Designing a nanobody against a Cytophagales response regulator

Target, a response regulator from Cytophagales (possibly a single domain of it): METIVKKKVLYVDDEYPNRITFQITYRNDVDIILADSADEALEILKEEEGIEIVITDLRMPGKSGLDLIKEAREQFPDVRFCLLTGFEVTSEIKEALDSKILQQYFRKPFERSQILDFVNS

Starting nanobody, numbered sequentially along the chain: QVQLAETGGGLVQPGGARTLSCAASESNLNIPPMGWYRQAPGKPRELVAEINIFGAETYGDSLKGRFTISRDNAANTVNLQMNNLAPEDTALYYCNALILFGRRATEYWGQGTQVTVSS

Predicted structure:
Amino acid sequence: METIVKKKVLYVDDEYPNRITFQITYRNDVDIILADSADEALEILKEEEGIEIVITDLRMPGKSGLDLIKEAREQFPDVRFCLLTGFEVTSEIKEALDSKILQQYFRKPFERSQILDFVNS
Amino acid sequence: QVQLAETGGGLVQPGGARTLSCAASESNLNIPPMGWYRQAPGKPRELVAEINIFGAETYGDSLKGRFTISRDNAANTVNLQMNNLAPEDTALYYCNALILFGRRATEYWGQGTQVTVSS
């Protein structure tokens, strides 16, 4: 009776293996757009309608995932942002959470269910 | 636009062997995940073998080590070696690949190549 529309998720990671792995892992759960940089992600956000969620790696060449979130928040206040990190760099992340620029972060490695719980919350 | 071309099908005797090959018409800078599926008349399509970007292989349960997948990354070609073929292996064999162009990954399928095992 009702069609469940998959949420549109932008996944940002500069490494091809991570992007293709994300696609394979979540393709049945979400509508996926992939970016290889913060700059590409910003272009996609301007061009693509209906992106509800951005999930970005923290450490990328050029702009970081946190830089991306700070820039994107100004133009896209309704988008929910999640940061993936391999490190315990918590002061800037903590500030972003407190100011609600960032909604969630996960330390690597993370479970498939953690991402899905965030998407569906 | 990517096209996948399967070759190597045909008629084979029981107990025989075949190598199927699949080439992508276009390659990009990245090695895609690729695989083989098959469909016999009146049956659902089933996984035969797949190979991920790291070279790890996954096989369908019904094949019992008779089939081997391999890949030539330079040629964007995946091969399926099939040994000890039986009439149950008669099917249309499809190649597939998951290819990332820009911001979207798309699954591509070949037209299929028929393998027919008869006595």

Nothing here has been assayed: all structures and effects on binding are computed predictions.

1. How does the starting design fare with N30F in CDR1 and I99P in CDR3? Result: It becomes a far poorer predicted binder. Binder Asn30 originally rests against target Tyr16, while Ile99 has no consistent contact, and the altered nanobody cannot be placed reliably. Proline restricts the backbone and may distort CDR3, but the replacements cannot be judged separately.

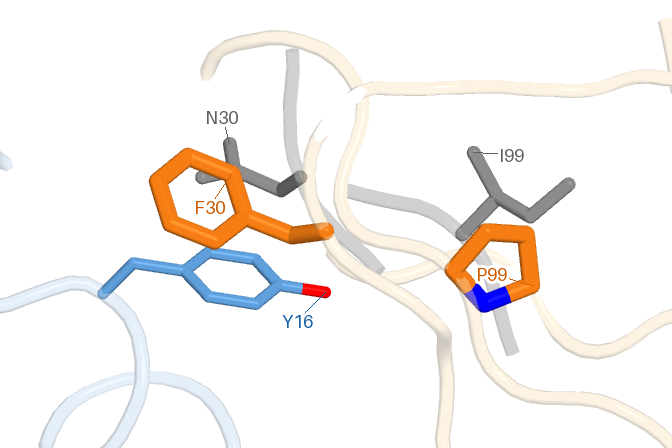
N30F and I99P near target Tyr16, with old side chains in gray, new ones in orange and target residues in blue. Throughout, dashed lines are the polar contacts of just the one model drawn; the text goes by what most predictions agree on, which may be fewer bonds.

2. What does F54L, in CDR2, do to the starting design? Result: Predicted affinity is lower. Binder Phe54 lies against target Pro17, a contact that leucine fails to hold, and neighboring Ile53 loses target Ile20. An aromatic face stacks well on a proline ring, which probably explains why a smaller, branched side chain serves less well.

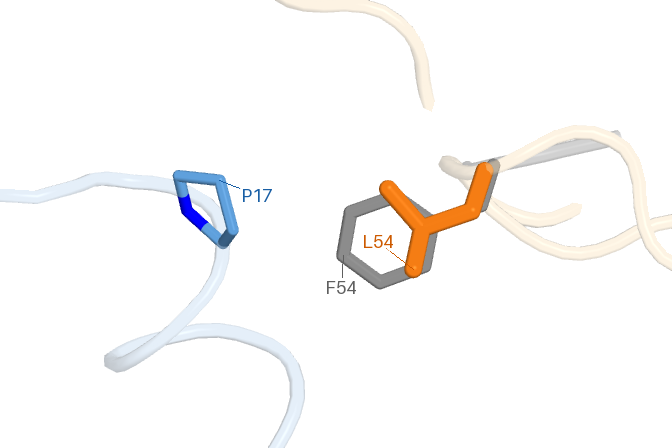
F54L beside target Pro17.

3. What happens when P32K in CDR1 is paired with R104E in CDR3? Result: Predicted affinity is much lower, and no dependable binding arrangement emerges. Binder Pro32 only grazes target Tyr16, but Arg104 forms a salt bridge with target Asp31, hydrogen bonds to the backbone of target Ile32 and leans on target Ile33. Glutamate could repel Asp31, even though it removes a like charge near target Lys8. The new lysine may also contribute.

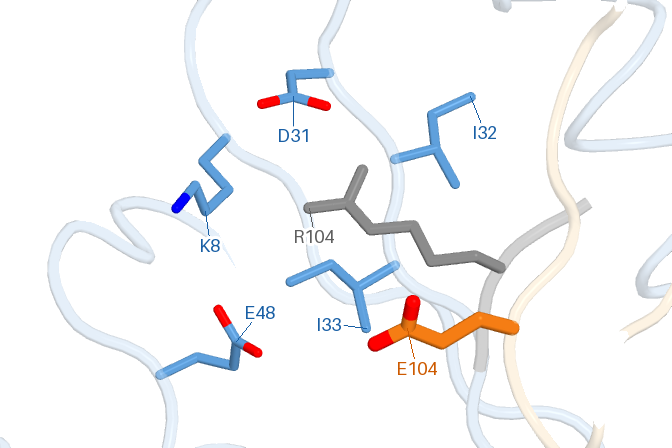
R104E among target Lys8, Asp31, Ile32, Ile33 and Glu48.

4. How does the single replacement N30T compare with the start? Result: This design is a poorer predicted binder. Threonine sits against target Tyr16 just as asparagine does, so the contacts do not explain the difference.

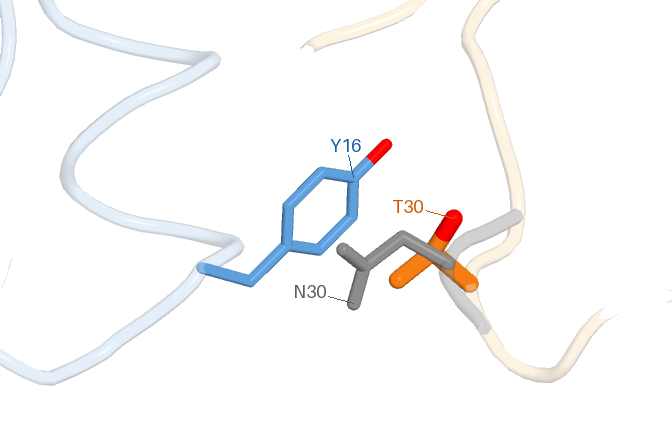
N30T next to target Tyr16.

5. What about N30Y at the same position? Result: Predicted affinity is essentially unchanged. The tyrosine keeps the contact with target Tyr16 and adds a hydrogen bond to target Arg19, while binder Leu100 loses its hold on target Leu34. The gain and loss may offset each other. The starting nanobody remains the best design so far.

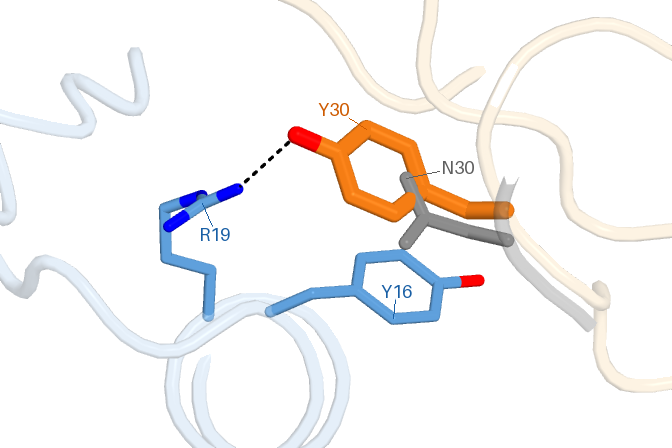
N30Y with target Tyr16 and Arg19.

6. What is the effect of F54A in CDR2? Result: The nanobody has lower predicted affinity. Alanine gives up the contact with target Pro17, and binder Leu100 again parts from target Leu34. As with leucine, the likely cause is the missing ring, whose surface a methyl group cannot supply.

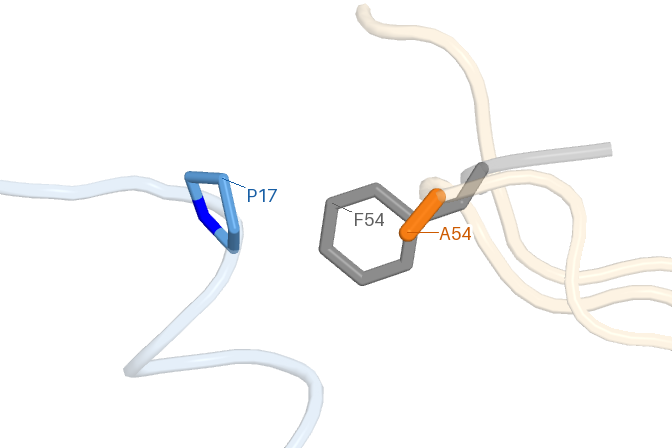
F54A beside target Pro17.

7. How does the design respond to N30F together with R103N in CDR3? Result: It is a poorer predicted binder. Binder Phe30 still meets target Tyr16. Binder Asn103 keeps the backbone pairing with target Leu34 and the contact with Ile44, and adds hydrogen bonds to target Glu40 and the Leu34 backbone. However, it lacks arginine's salt bridges to target Glu47 and Glu48 and its contact with Ile33. A short, neutral side chain plausibly suits this acidic patch less well, though neither replacement is tested alone.

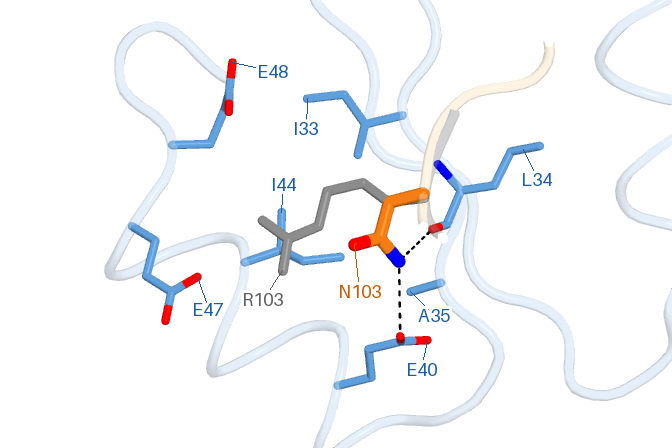
R103N among target Ile33, Leu34, Glu40, Ile44, Glu47 and Glu48.

8. What follows from combining P32I in CDR1 with L100A in CDR3? Result: Predicted affinity is far lower, and the nanobody's position on the target becomes uncertain. In the starting design, binder Leu100 spans target Tyr16 and Leu34, whereas Pro32 hardly reaches the target. Alanine may leave a gap in that hydrophobic contact, but this pair does not separate the effects.

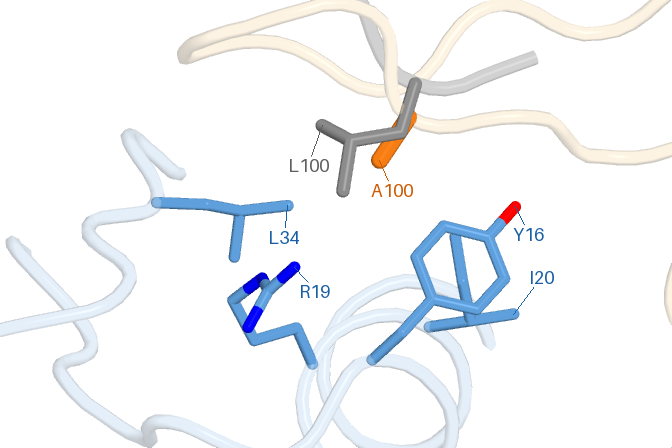
L100A with target Tyr16, Arg19, Ile20 and Leu34.

9. How do the adjacent CDR1 replacements N30D and I31Y fare? Result: They give a much poorer predicted binder, with no trustworthy model of the complex. Both original residues engage target Tyr16, Asn30 by packing and Ile31 through a backbone hydrogen bond. A new charge beside a bulky ring might unsettle the loop, though there are no new contacts to confirm this.

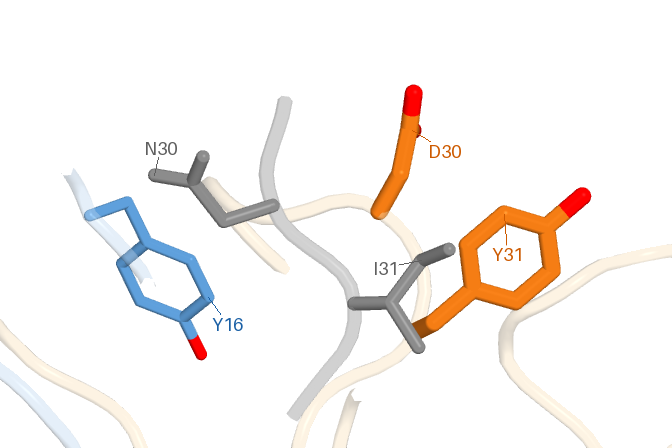
N30D and I31Y near target Tyr16, with the variant laid onto the earlier design's pose.

10. What does A105V in CDR3 do? Result: Predicted affinity is lower than at the start. Valine retains alanine's contact with target Gln23 and also reaches target Ile20. Meanwhile, binder Leu98 loses Ile20, and binder Arg103 loses its salt bridge to target Glu48. The added bulk seems to win its contact at the expense of other CDR3 residues.

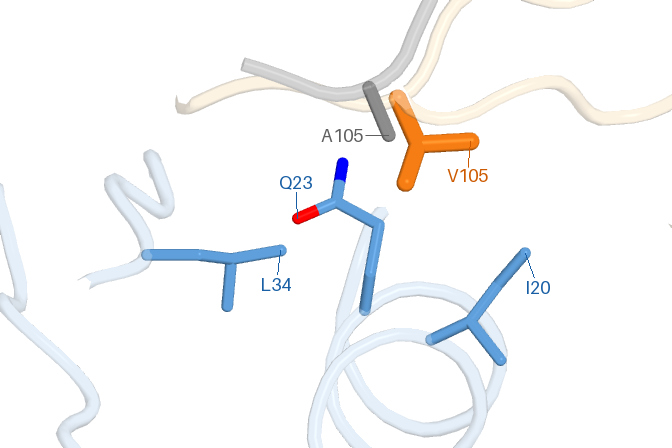
A105V with target Ile20, Gln23 and Leu34.

11. What comes of P32Y combined with R104N? Result: The design is a far poorer predicted binder and finds no convincing placement. Asparagine is shorter than binder Arg104 and cannot form its salt bridge with target Asp31. This resembles design 3 and suggests that the arginine matters, but both designs also alter binder Pro32.

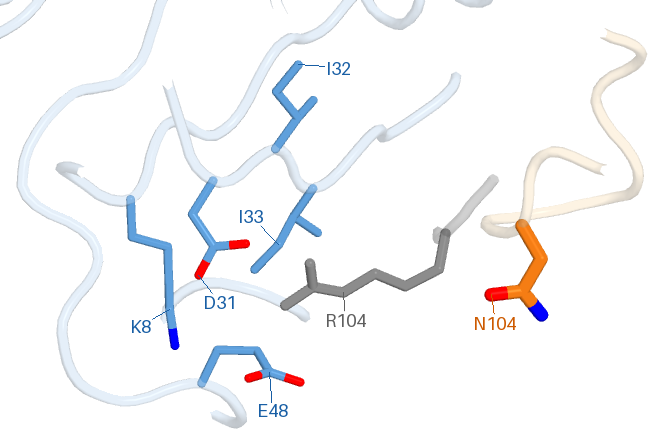
R104N among target Lys8, Asp31, Ile32, Ile33 and Glu48.

12. How does the nanobody fare with P32I and M34W, both in CDR1? Result: Predicted affinity is higher, and this becomes the best design so far, with both replacements carried forward. The nanobody shifts on the target. Where proline only brushed target Tyr16, binder Ile32 now nestles against Ile20, Gln23 and Ile24 on a target helix. Binder Tyr37 gains a hydrogen bond and Glu50 a salt bridge, both to target Arg27. Binder Asn30 trades packing for a hydrogen bond with Tyr16, Ile31 loses its backbone bond to that residue, and Pro33 leaves target Ile20. Isoleucine plausibly suits this largely hydrophobic helix face. Binder position 34 has no consistent target contact as either methionine or tryptophan, yet it could help shape the loop, so the credit belongs to the pair. Design 8 also contains P32I, so the accompanying replacement evidently matters.

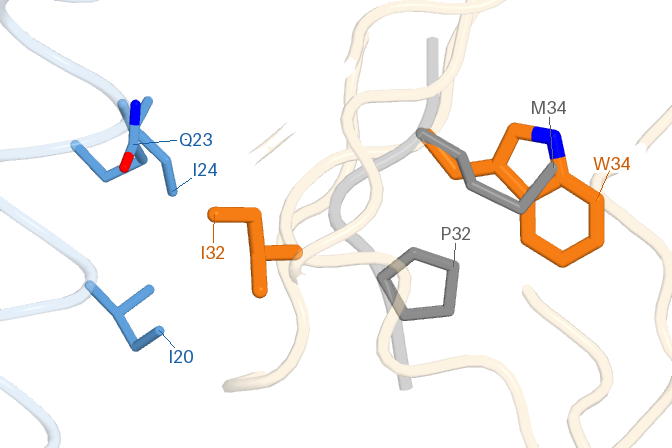
P32I and M34W with target Ile20, Gln23 and Ile24, the old binder laid onto the new pose.

13. What do N30S and L100Y do to design 12? Result: They make it a much poorer predicted binder. Serine preserves the hydrogen bond to target Tyr16. Binder Tyr100 keeps leucine's contact with target Leu34, adds Tyr16 and Ile20, and hydrogen bonds to target Arg19. Elsewhere, binder Pro33, Tyr37 and Arg104 lose their links to target Ile24, Arg27 and Glu48, respectively. The larger ring may lever other parts of the interface away, although a role for serine is not excluded.

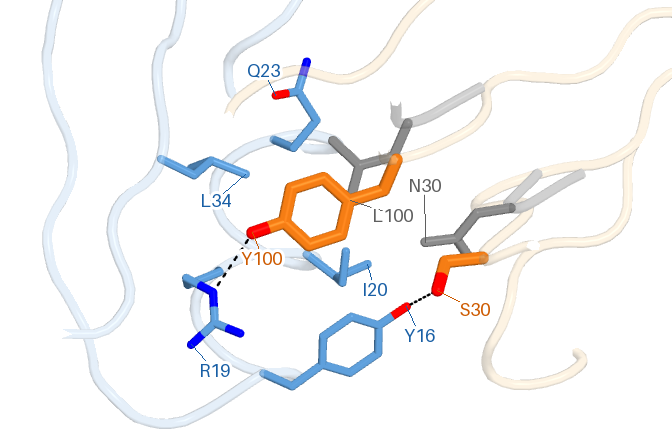
L100Y and N30S with target Tyr16, Arg19, Ile20, Gln23 and Leu34.

14. How does design 12 respond to F54Y? Result: Its predicted affinity is lower. Binder Phe54 now covers target Tyr16, Pro17 and Ile20, whereas tyrosine holds only Pro17. The polar hydroxyl may prevent the ring from seating in the same way, so being aromatic is apparently not enough.

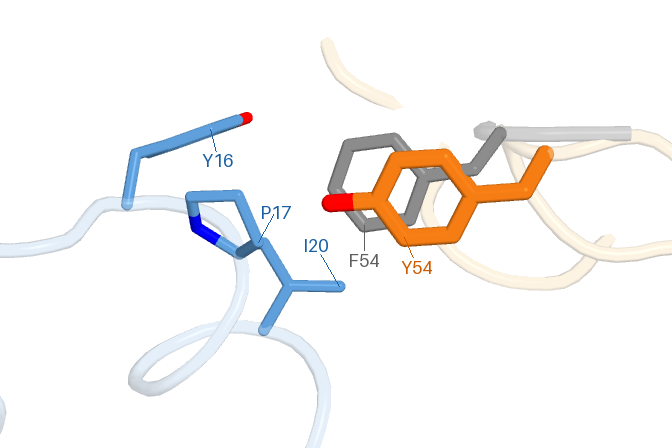
F54Y with target Tyr16, Pro17 and Ile20.

15. What happens when design 12 takes P33D in CDR1? Result: It is a better predicted binder, and P33D joins P32I and M34W in the best design so far. Aspartate keeps proline's contact with target Ile24 and adds a salt bridge to target Arg27. That arginine also gains a hydrogen bond from binder Asn96 and a salt bridge from Glu107, while losing its bond to Tyr37. Binder Leu98 picks up target Ile24, and Leu100 releases target Leu34. The added negative charge probably helps settle Arg27 into a complementary polar cluster.

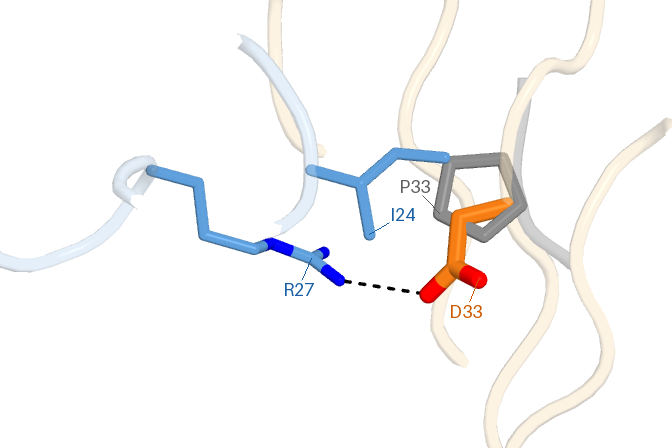
P33D with target Ile24 and Arg27.

16. What is the effect of D33N and the CDR3 replacement L98F on design 15? Result: Predicted affinity is lower. Binder Asn33 still touches target Ile24 but has no salt bridge to Arg27, and binder Asn96 and Glu107 lose that arginine too. Binder Phe98 keeps leucine's contact with Arg27 but not with Ile24. Because asparagine is close to aspartate in shape, the missing charge is a likely cause, though phenylalanine may share the blame.

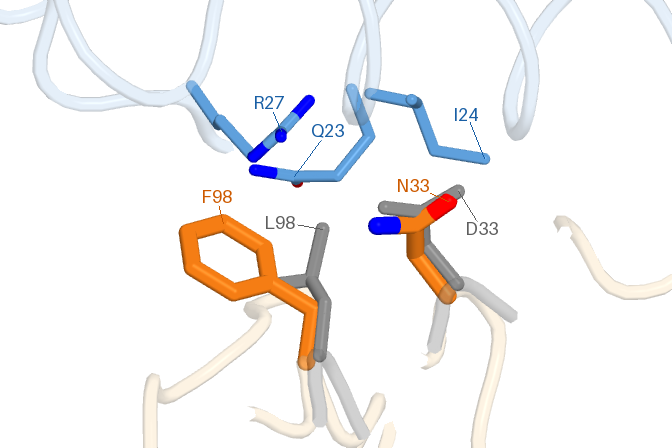
L98F and D33N with target Gln23, Ile24 and Arg27.

17. How does design 15 fare with F54I? Result: The replacement yields a poorer predicted binder. Isoleucine touches target Pro17 and Ile20, as phenylalanine does here, so the contacts alone offer no explanation. Together with the leucine, alanine and tyrosine results, this suggests a preference for a flat, nonpolar ring.

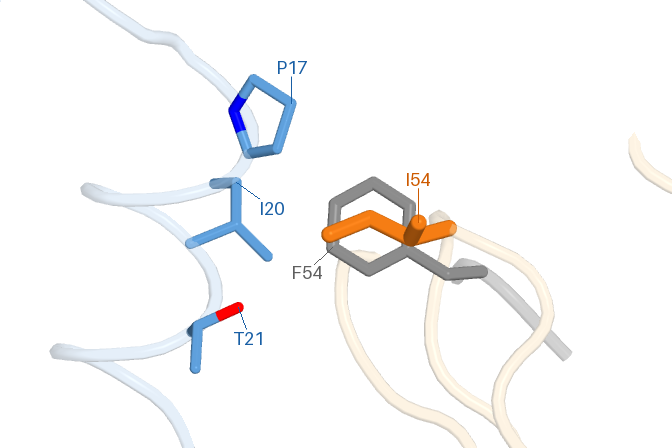
F54I with target Pro17, Ile20 and Thr21.

The best design overall is design 15, which carries P32I, P33D and M34W. It is a far better predicted binder than the start, and its interface is modelled with confidence.

Final sequence: QVQLAETGGGLVQPGGARTLSCAASESNLNIIDWGWYRQAPGKPRELVAEINIFGAETYGDSLKGRFTISRDNAANTVNLQMNNLAPEDTALYYCNALILFGRRATEYWGQGTQVTVSS

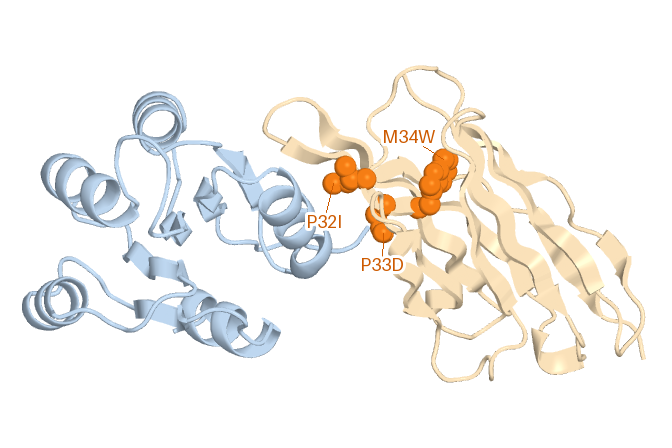
The whole final complex, with the target in pale blue, the binder in pale orange and side chains that differ from the start as orange spheres.

Against this target, the predictions favor nonpolar cover for the helix bearing Pro17, Ile20 and Ile24. The binder supplies it with phenylalanine at position 54 and aliphatic side chains at 32 and 98, although Ile32 is supported only in company with Trp34. Nearby, a small alanine at binder position 105 suits target Gln23, and binder Asn30 hydrogen bonds to target Tyr16.

They also favor complementary charges. Target Arg27 is met by an acidic residue at binder position 33, helped by Asn96 and Glu107. The target's acidic patch is met by long, positive side chains: binder Arg103 reaches Glu40 and Glu47 while pairing with the backbone of Leu34, and binder Arg104 reaches Asp31 and Glu48.

The predictions argue against exchanging binder Phe54 for an aliphatic residue or tyrosine, and against threonine at 30 or valine at 105. Less certainly, since the evidence comes from paired replacements, they discourage removing either CDR3 arginine, neutralizing Asp33, putting proline at 99, placing aromatic rings at 31 or 98, and shrinking or enlarging Leu100. A larger side chain that gains local contacts tends not to be favored when others are lost across the interface.